The target is a phosphohistidine phosphatase from Bacteroidota.

Target sequence: MKTLYIIRHAKSSWENPTMSDLDRPLNERGKRDAPRMGKRLKEKAIQPSVMISSPAKRAFGTAKRIAEVLGYPKEKIKKEKSLYHGDEVGMLSAVQDINDKHDVAILFGHNPGLTDFVNSLMDGEMDIDNVPTCGVVAFELNLEHWKDAAWGKGKMLFFDYPKSKED

Starting minibinder sequence: MTARERADAEILGVVRKNNVFLVRVEDRVTGKTEVLFARIFRRDGERRIRVSASVRNPELRARVLAAVERYLAQ

Here is the predicted structure of the unmutated complex.
């Protein structure tokens, strides 16, 4: 049994138009939303054994803030290039490459590939129109090895996002 | 530039895996094969098909959708 959390990076800033996309930081809303969503994960007693982020500053910045709330060491967060604007294939590959010693993983990525991946992974007939910034989709995977992760095999546990409720 | 970005890819076939369709294409410029994705789901009791956002070219998106529709009609 493996548990997978897919998180879209929090809201980013467009204040510096000459900055590279890779280096574009979180805005003030994103800096508030990331710890807010970390608190909701903590309230659910979610304790990841691995956190893997796109190397983009906005994704890694989201991961660091959530890690701090969860008590996960920031220096242990792994960076994975395939999560930077990755599509369904790249994101599935990143999941399949997770070491089997980990039973609970969080991945941080970008739309539109993140929303496509979530929907491709989901079993059943449901479809999420859009995973908003700092949105969290949780999956249960009934498998022993991460390499056996496959499209259509994920049971969605919940979908949450900053504006889903007031807190 | 990949087949996902151009209209001239040839659709070779469709395979269904649960709610996902794997649409195999050949890029007519490079001769390489790629797999494009679409999903089936229900909304308000109606079947709907969504082509992956990674397929950027509008004409190719329409052709992928049509291929999946033909597959489902068989």
């Amino acid at each position: 049994m493996k548990t997978l959390y897919i998180i879209r990076h929090a809201k980013s800033s467009w204040e510096n138009p000459t900055m590279s996309d890779l280096d574009r930081p979180l805005n003030e809303r994103g800096k508030r939303d990331a710890p807010r969503m970390g608190k909701r994960l903590k309230e659910k007693a979610i304790q990841p054994s691995v956190m893997i982020s796109s190397p983009a500053k906005r994704a890694f910045g989201t991961a660091k803030r959530i890690a701090e709330v969860l008590g996960y060491p920031k220096e242990k967060i792994k960076k994975e290039k395939s999560l930077y604007h990755g599509d369904e294939v790249g994101m599935l590959s990143a999941v399949q490459d997770i070491n089997d010693k980990h039973d609970v993983a969080i991945l941080f990525g970008h739309n539109p590939g993140l929303t496509d991946f979530v929907n491709s992974l989901m079993d059943g007939e449901m479809d999420i129109d859009n995973v908003p910034t700092c949105g969290v989709v949780a999956f249960e995977l009934n498998l022993e090895h991460w390499k056996d992760a496959a499209w259509g095999k994920g049971k969605m546990l919940f979908f949450d996002y900053p504006k889903s409720k007031e807190d | 530039m990949t087949a996902r970005e151009r209209a001239d890819a040839e659709i070779l076939g469709v395979v269904r895996k649960n709610n996902v369709f794997l649409v195999r294409v050949e890029d007519r410029v490079t001769g390489k094969t790629e797999v494009l994705f679409a999903r089936i789901f229900r909304r308000d009791g109606e079947r709907r098909i969504r082509v992956s956002a990674s397929v950027r070219n509008p004409e190719l998106r329409a052709r992928v959708l049509a291929a999946v529709e033909r597959y489902l009609a068989q």

All structures and outcomes here are computed predictions rather than measurements, and real binding may differ.

The first design makes the edit E26Q in the starting binder, and predicted affinity stays about the same. Binder position 26 lies on strand 2, where neither glutamate nor glutamine keeps up a contact with the target. The edit removes a negative charge while preserving size, and that charge seems to matter little here. The starting design remains the incumbent, meaning the best design so far and the one on which each new edit is made.

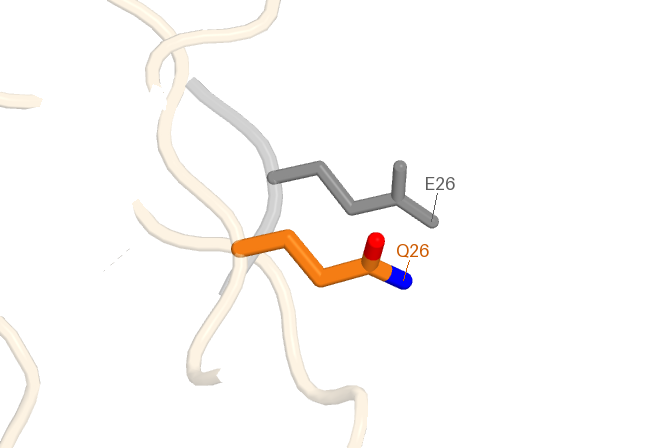
E26Q is shown with the old side chain in gray and the new in orange; target residues, blue in these close-ups, are too distant to be drawn here. Only one of the repeated predictions is pictured each time, with dashes for its possible hydrogen bonds; only those that persist from model to model count as bonds in the text.

Next, S54V is predicted to weaken binding. The binder's S54 sits in a loop and only grazes the target's D87, E88 and D116. With valine there, the binder can no longer be placed on the target with confidence. Such a result leaves no trustworthy new contacts to read, so we reason from the old ones: a branched, nonpolar side chain is probably a poor neighbor for carboxylates, which prefer water or a hydroxyl. Serine stays.

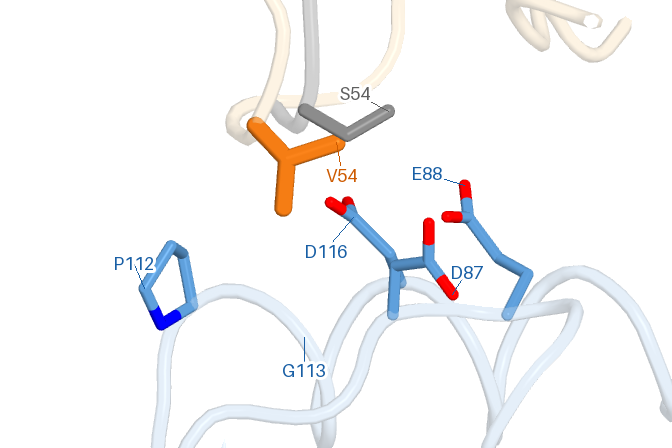
The S54V edit is shown with target residues D87, E88, P112, G113 and D116.

With F41I installed, the design is expected to be an inferior binder. F41, on the binder's strand 3, rests against the target's D127, whereas the isoleucine variant has no dependable binding position. Isoleucine is hydrophobic and well suited to strands, so those properties alone appear insufficient. The reach and broad face of the phenyl ring may be what counts, and the incumbent keeps it.

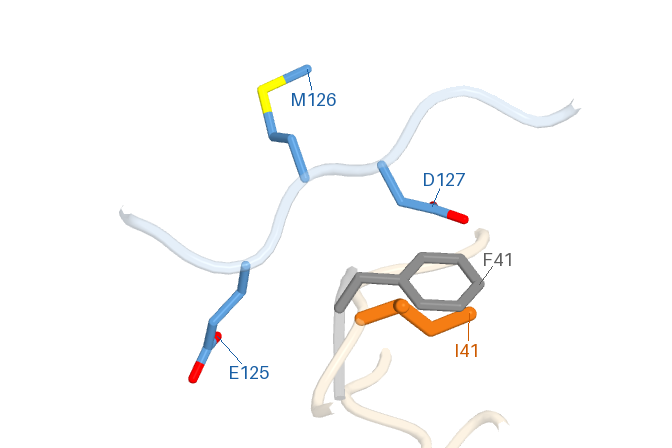
F41I is shown beside the target's E125, M126 and D127.

Predicted affinity for the S52L variant goes down sharply. In the incumbent, the loop residue S52 hydrogen bonds to the target's E88 and D116; after the edit, the arrangement of the complex is uncertain. Leucine has no hydroxyl to offer either carboxylate, and it probably pushes bulk into a space that suits a small residue. The edit is dropped.

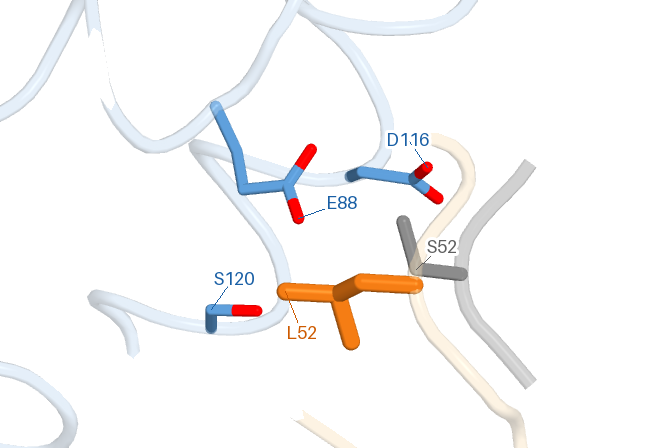
S52L is shown among target residues E88, D116 and S120.

R39A is predicted to weaken binding greatly. From strand 3, the binder's R39 forms salt bridges with the target's D116 and D127 and lies against its N119 and S120. Arginine can do all this because it carries a broad, positively charged group on a long stem. Alanine has neither reach nor charge, which likely explains why no convincing complex emerges. The incumbent stands.

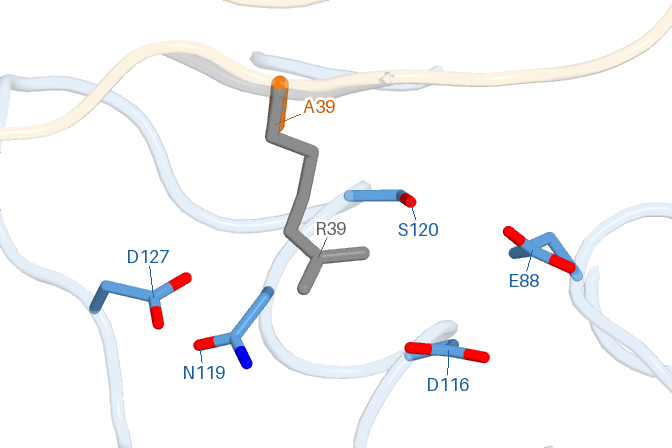
The R39A variant is laid onto the earlier design's pose, with target residues E88, D116, N119, S120 and D127.

Carrying F41H, the design is expected to bind less well than the incumbent. Histidine keeps a flat ring at the strand 3 position that meets the target's D127, but the ring is smaller and more polar, and the docking becomes unreliable. Taken with F41I, this suggests that neither hydrophobicity nor aromaticity alone replaces phenylalanine, which supplies both over a larger surface. F41 is retained.

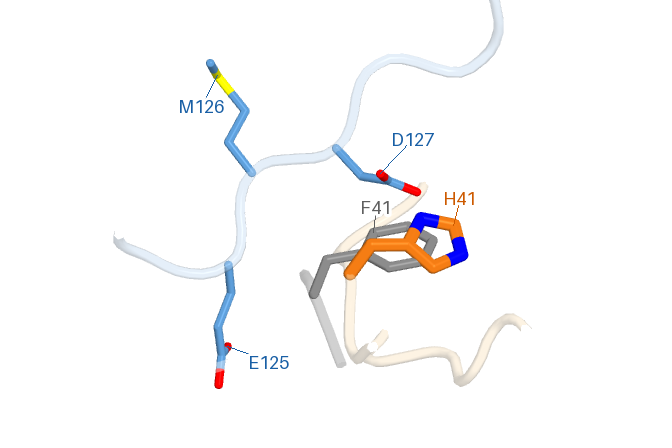
F41H is shown next to target residues E125, M126 and D127.

For the R39E variant, predicted affinity falls steeply. The binder's arginine paired with the target's D116 and D127, and with glutamate no clear binding mode is found. A carboxylate in that spot would be expected to repel both aspartates. Since neutral alanine also does far worse, however, losing the arginine may be explanation enough. The edit is not kept.

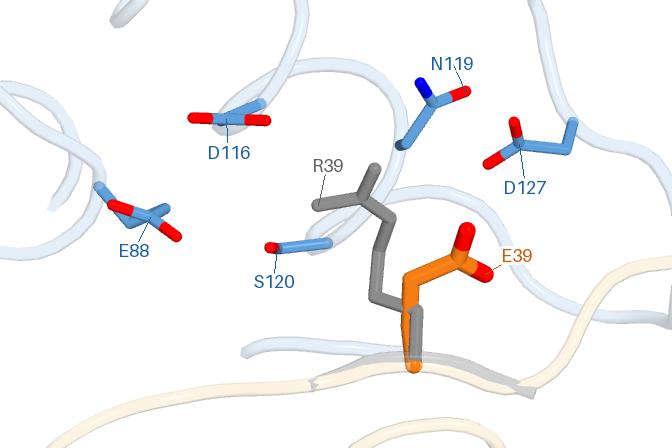
The R39E variant is overlaid on the earlier design's pose, alongside the target's E88, D116, N119, S120 and D127.

The edit R50Y is computed to weaken binding. R50, on the binder's strand 4, makes salt bridges to D127 and D129 in a target loop, while the tyrosine variant cannot be positioned reliably. Tyrosine is large and can donate a hydrogen bond, but it is neutral, and this acidic loop seems to favor a positive partner. The incumbent is unchanged.

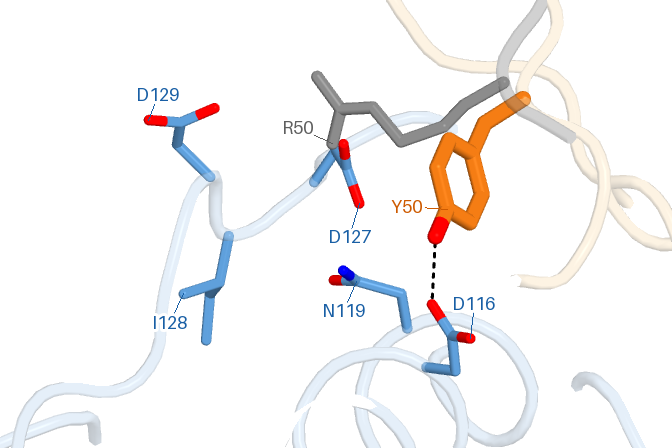
R50Y is shown with target residues D116, N119, D127, I128 and D129.

With F37W in place, the model predicts a poorer binder. The binder's F37, on strand 3, lies against the target's E88, V89 and W151. Tryptophan offers more surface to bury, yet the variant's placement is left in doubt. Extra surface helps only where there is room for it, and the larger ring may crowd this patch. Tryptophan is not carried forward.

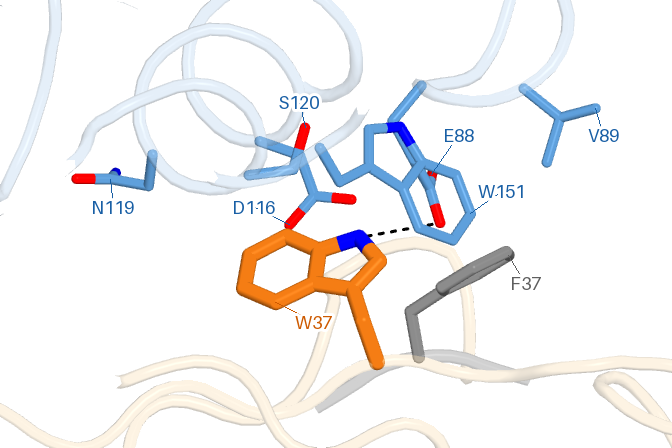
F37W is shown amid target residues E88, V89, D116, N119, S120 and W151.

Predicted affinity for S52R drops a long way. The edit replaces the binder loop's hydroxyl, which bonded to the target's E88 and D116, and no well-defined complex results. On charge alone, arginine ought to suit these acids. That it fares as leucine does suggests that space is the tighter constraint at this position. The incumbent keeps S52.

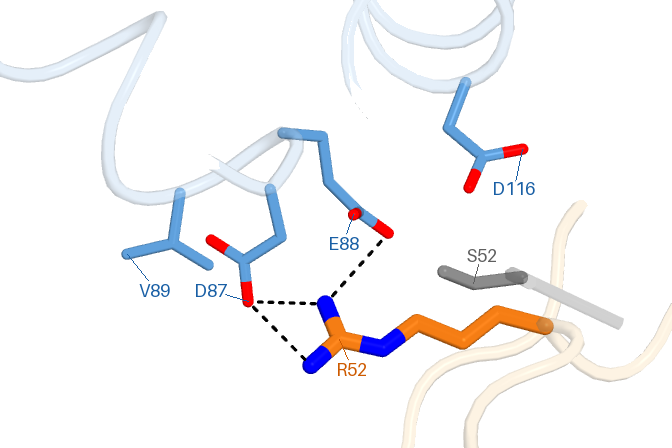
S52R is shown near the target's D87, E88, V89 and D116.

E34R is predicted to strengthen binding. Binder position 34 is on strand 3, and neither side chain holds a lasting contact with the target. The changes appear elsewhere. The binder's K17 now leans on the target's W151, and the binder's N19 gains hydrogen bonds to the target backbone at S120 and G152 while losing the one at G124. The binder's R42 also loses its backbone hydrogen bond and its salt bridge to the target's E125.

Reversing a negative charge may improve long-range attraction to this acidic surface, though no direct contact of R34 explains the gain. The E34R design becomes the incumbent.

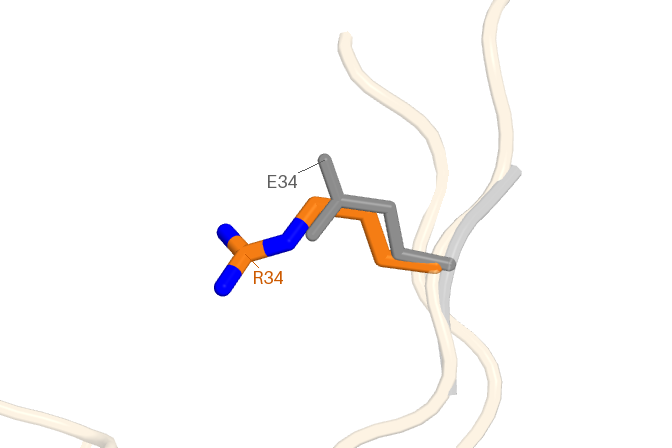
E34R is shown with the old binder laid onto the new pose and no target residue near enough to draw.

With N19Q added, the design is expected to be a far weaker binder. In the incumbent, the loop residue N19 hydrogen bonds to the target backbone at S120 and G152; the glutamine variant has no settled position on the target. Glutamine carries the same amide one methylene farther out. Hydrogen bonds are sensitive to distance and angle, and backbone partners have little freedom to adjust, so the extra length probably spoils the fit. Asparagine stays.

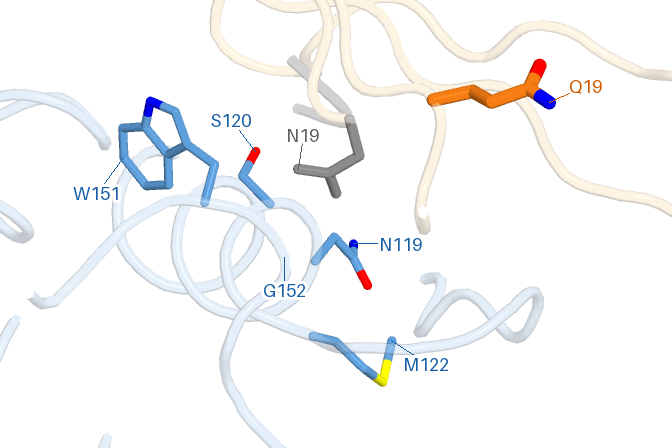
N19Q is shown with target residues N119, S120, M122, W151 and G152.

Predicted affinity for the R47L variant goes up. Binder position 47 lies on strand 4 and has no persistent contact with the target as either arginine or leucine, so the contacts do not account for the result. An effect on the binder's own local structure is possible. Notice that this edit removes a positive charge, so making the binder more positive cannot be a general rule. The incumbent now carries E34R/R47L.

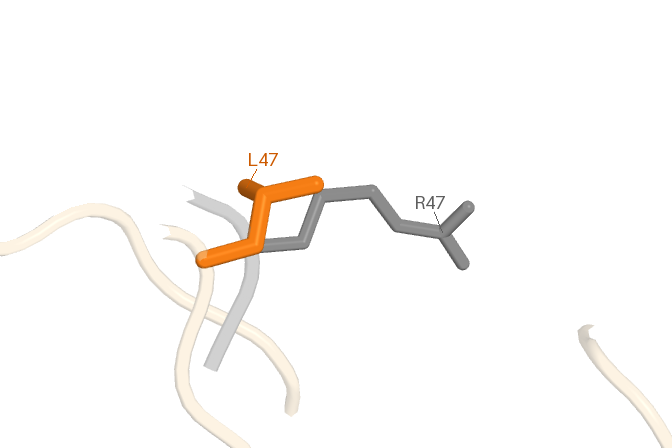
R47L is shown with no target residue close enough to be drawn.

S52Y is predicted to weaken binding severely. The binder's S52 still hydrogen bonds to the target's E88 and D116 in the incumbent, and tyrosine leaves the docking unresolved. Tyrosine does have a hydroxyl, but at the far end of a rigid ring. Aliphatic, charged and aromatic replacements have now all done far worse, and their shared bulk is the likeliest cause. The edit is discarded.

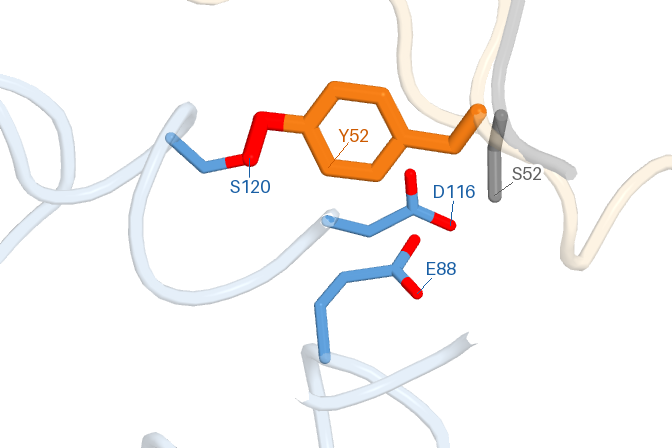
S52Y is shown beside target residues E88, D116 and S120.

With R43L installed, the design is expected to be inferior to the incumbent. R43, on the binder's strand 3, hydrogen bonds to the backbone of the target's D127 and forms a salt bridge with its D129. A leucine side chain can do neither, and it finds no stable target contact in exchange. The same substitution helped at binder position 47, and the difference is probably that this arginine has partners across the interface. R43 is kept.

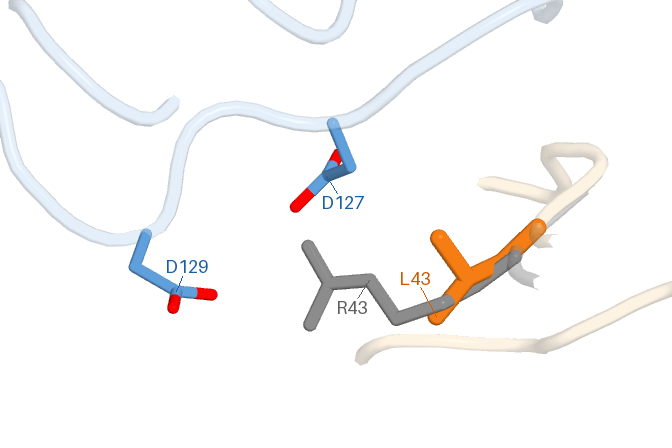
R43L is shown with the target's D127 and D129.

For the F37A variant, predicted affinity rises. In the incumbent, F37 on strand 3 rests on the target's V89 and W151, whereas alanine sits against the target's E88. The binder's S54 also comes to pack against the target's D87. There are losses too: the salt bridge from binder R50 to target D129, and the hydrogen bond from binder S52 to target D116.

Since tryptophan did worse and alanine does better, albeit on different incumbents, a reasonable inference is that less bulk lets the binder settle more comfortably near the target's D87 and E88. A side chain that touches the target can still be larger than is ideal. F37A is carried forward.

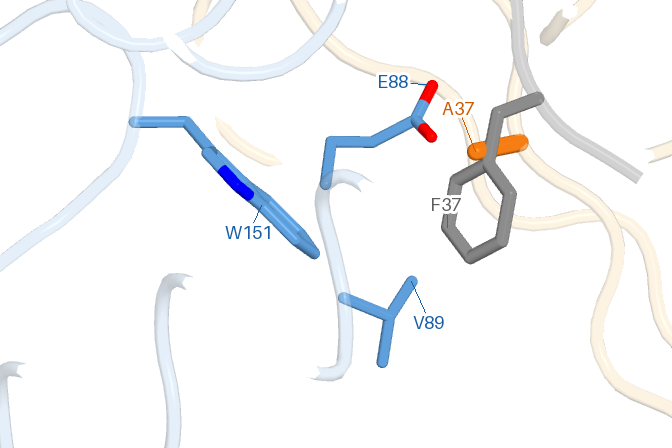
F37A is shown with target residues E88, V89 and W151.

The best design overall is E34R/F37A/R47L. It is predicted to bind far better than the start, and its interface is modelled with confidence.

Final sequence: MTARERADAEILGVVRKNNVFLVRVEDRVTGKTRVLAARIFRRDGELRIRVSASVRNPELRARVLAAVERYLAQ

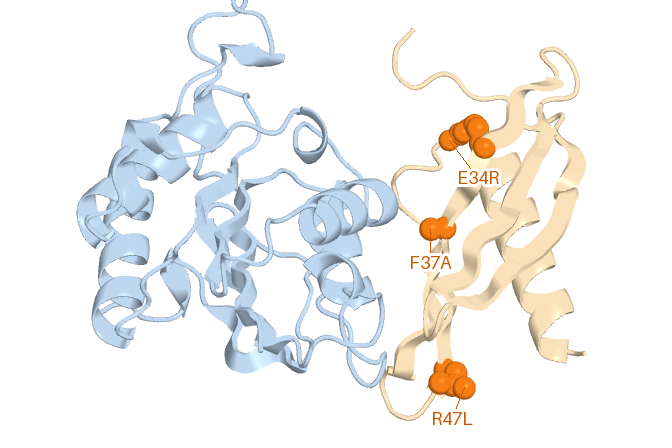
The whole final complex is shown with the target in pale blue, the binder in pale orange and the side chains changed by E34R/F37A/R47L as orange spheres.

Against this target, the predictions favor a binder that meets an acidic surface with well-placed arginines. In the final complex, binder R39 pairs with target D116 and D127, binder R50 with target D127, and binder R43 with target D129. Every replacement tried at these positions lowers predicted affinity, most severely at R39. Binder R42 also pairs with target E125 in this complex, though it was never edited. Alongside them, binder position 41 favors phenylalanine over isoleucine or histidine, and its ring finally lies against target G124 and D127.

The predictions also favor short polar side chains where the fit appears close. Binder S52 hydrogen bonds to target E88, binder S54 to target D87, and binder N19 to the target backbone at S120, M122 and G152. Position 37 of the binder does best with the small alanine, and the target's W151 is then covered by the binder's K17, V20 and L22, whose individual roles are untested. Away from direct contact, arginine at binder position 34 and leucine at 47 are favored for reasons that remain uncertain.

What to avoid, by these predictions, is removing the arginines that reach the target's acids, giving up the phenyl ring at binder position 41, and adding length or bulk at binder positions 19, 37, 52 or 54, even when the new side chain's chemistry looks complementary.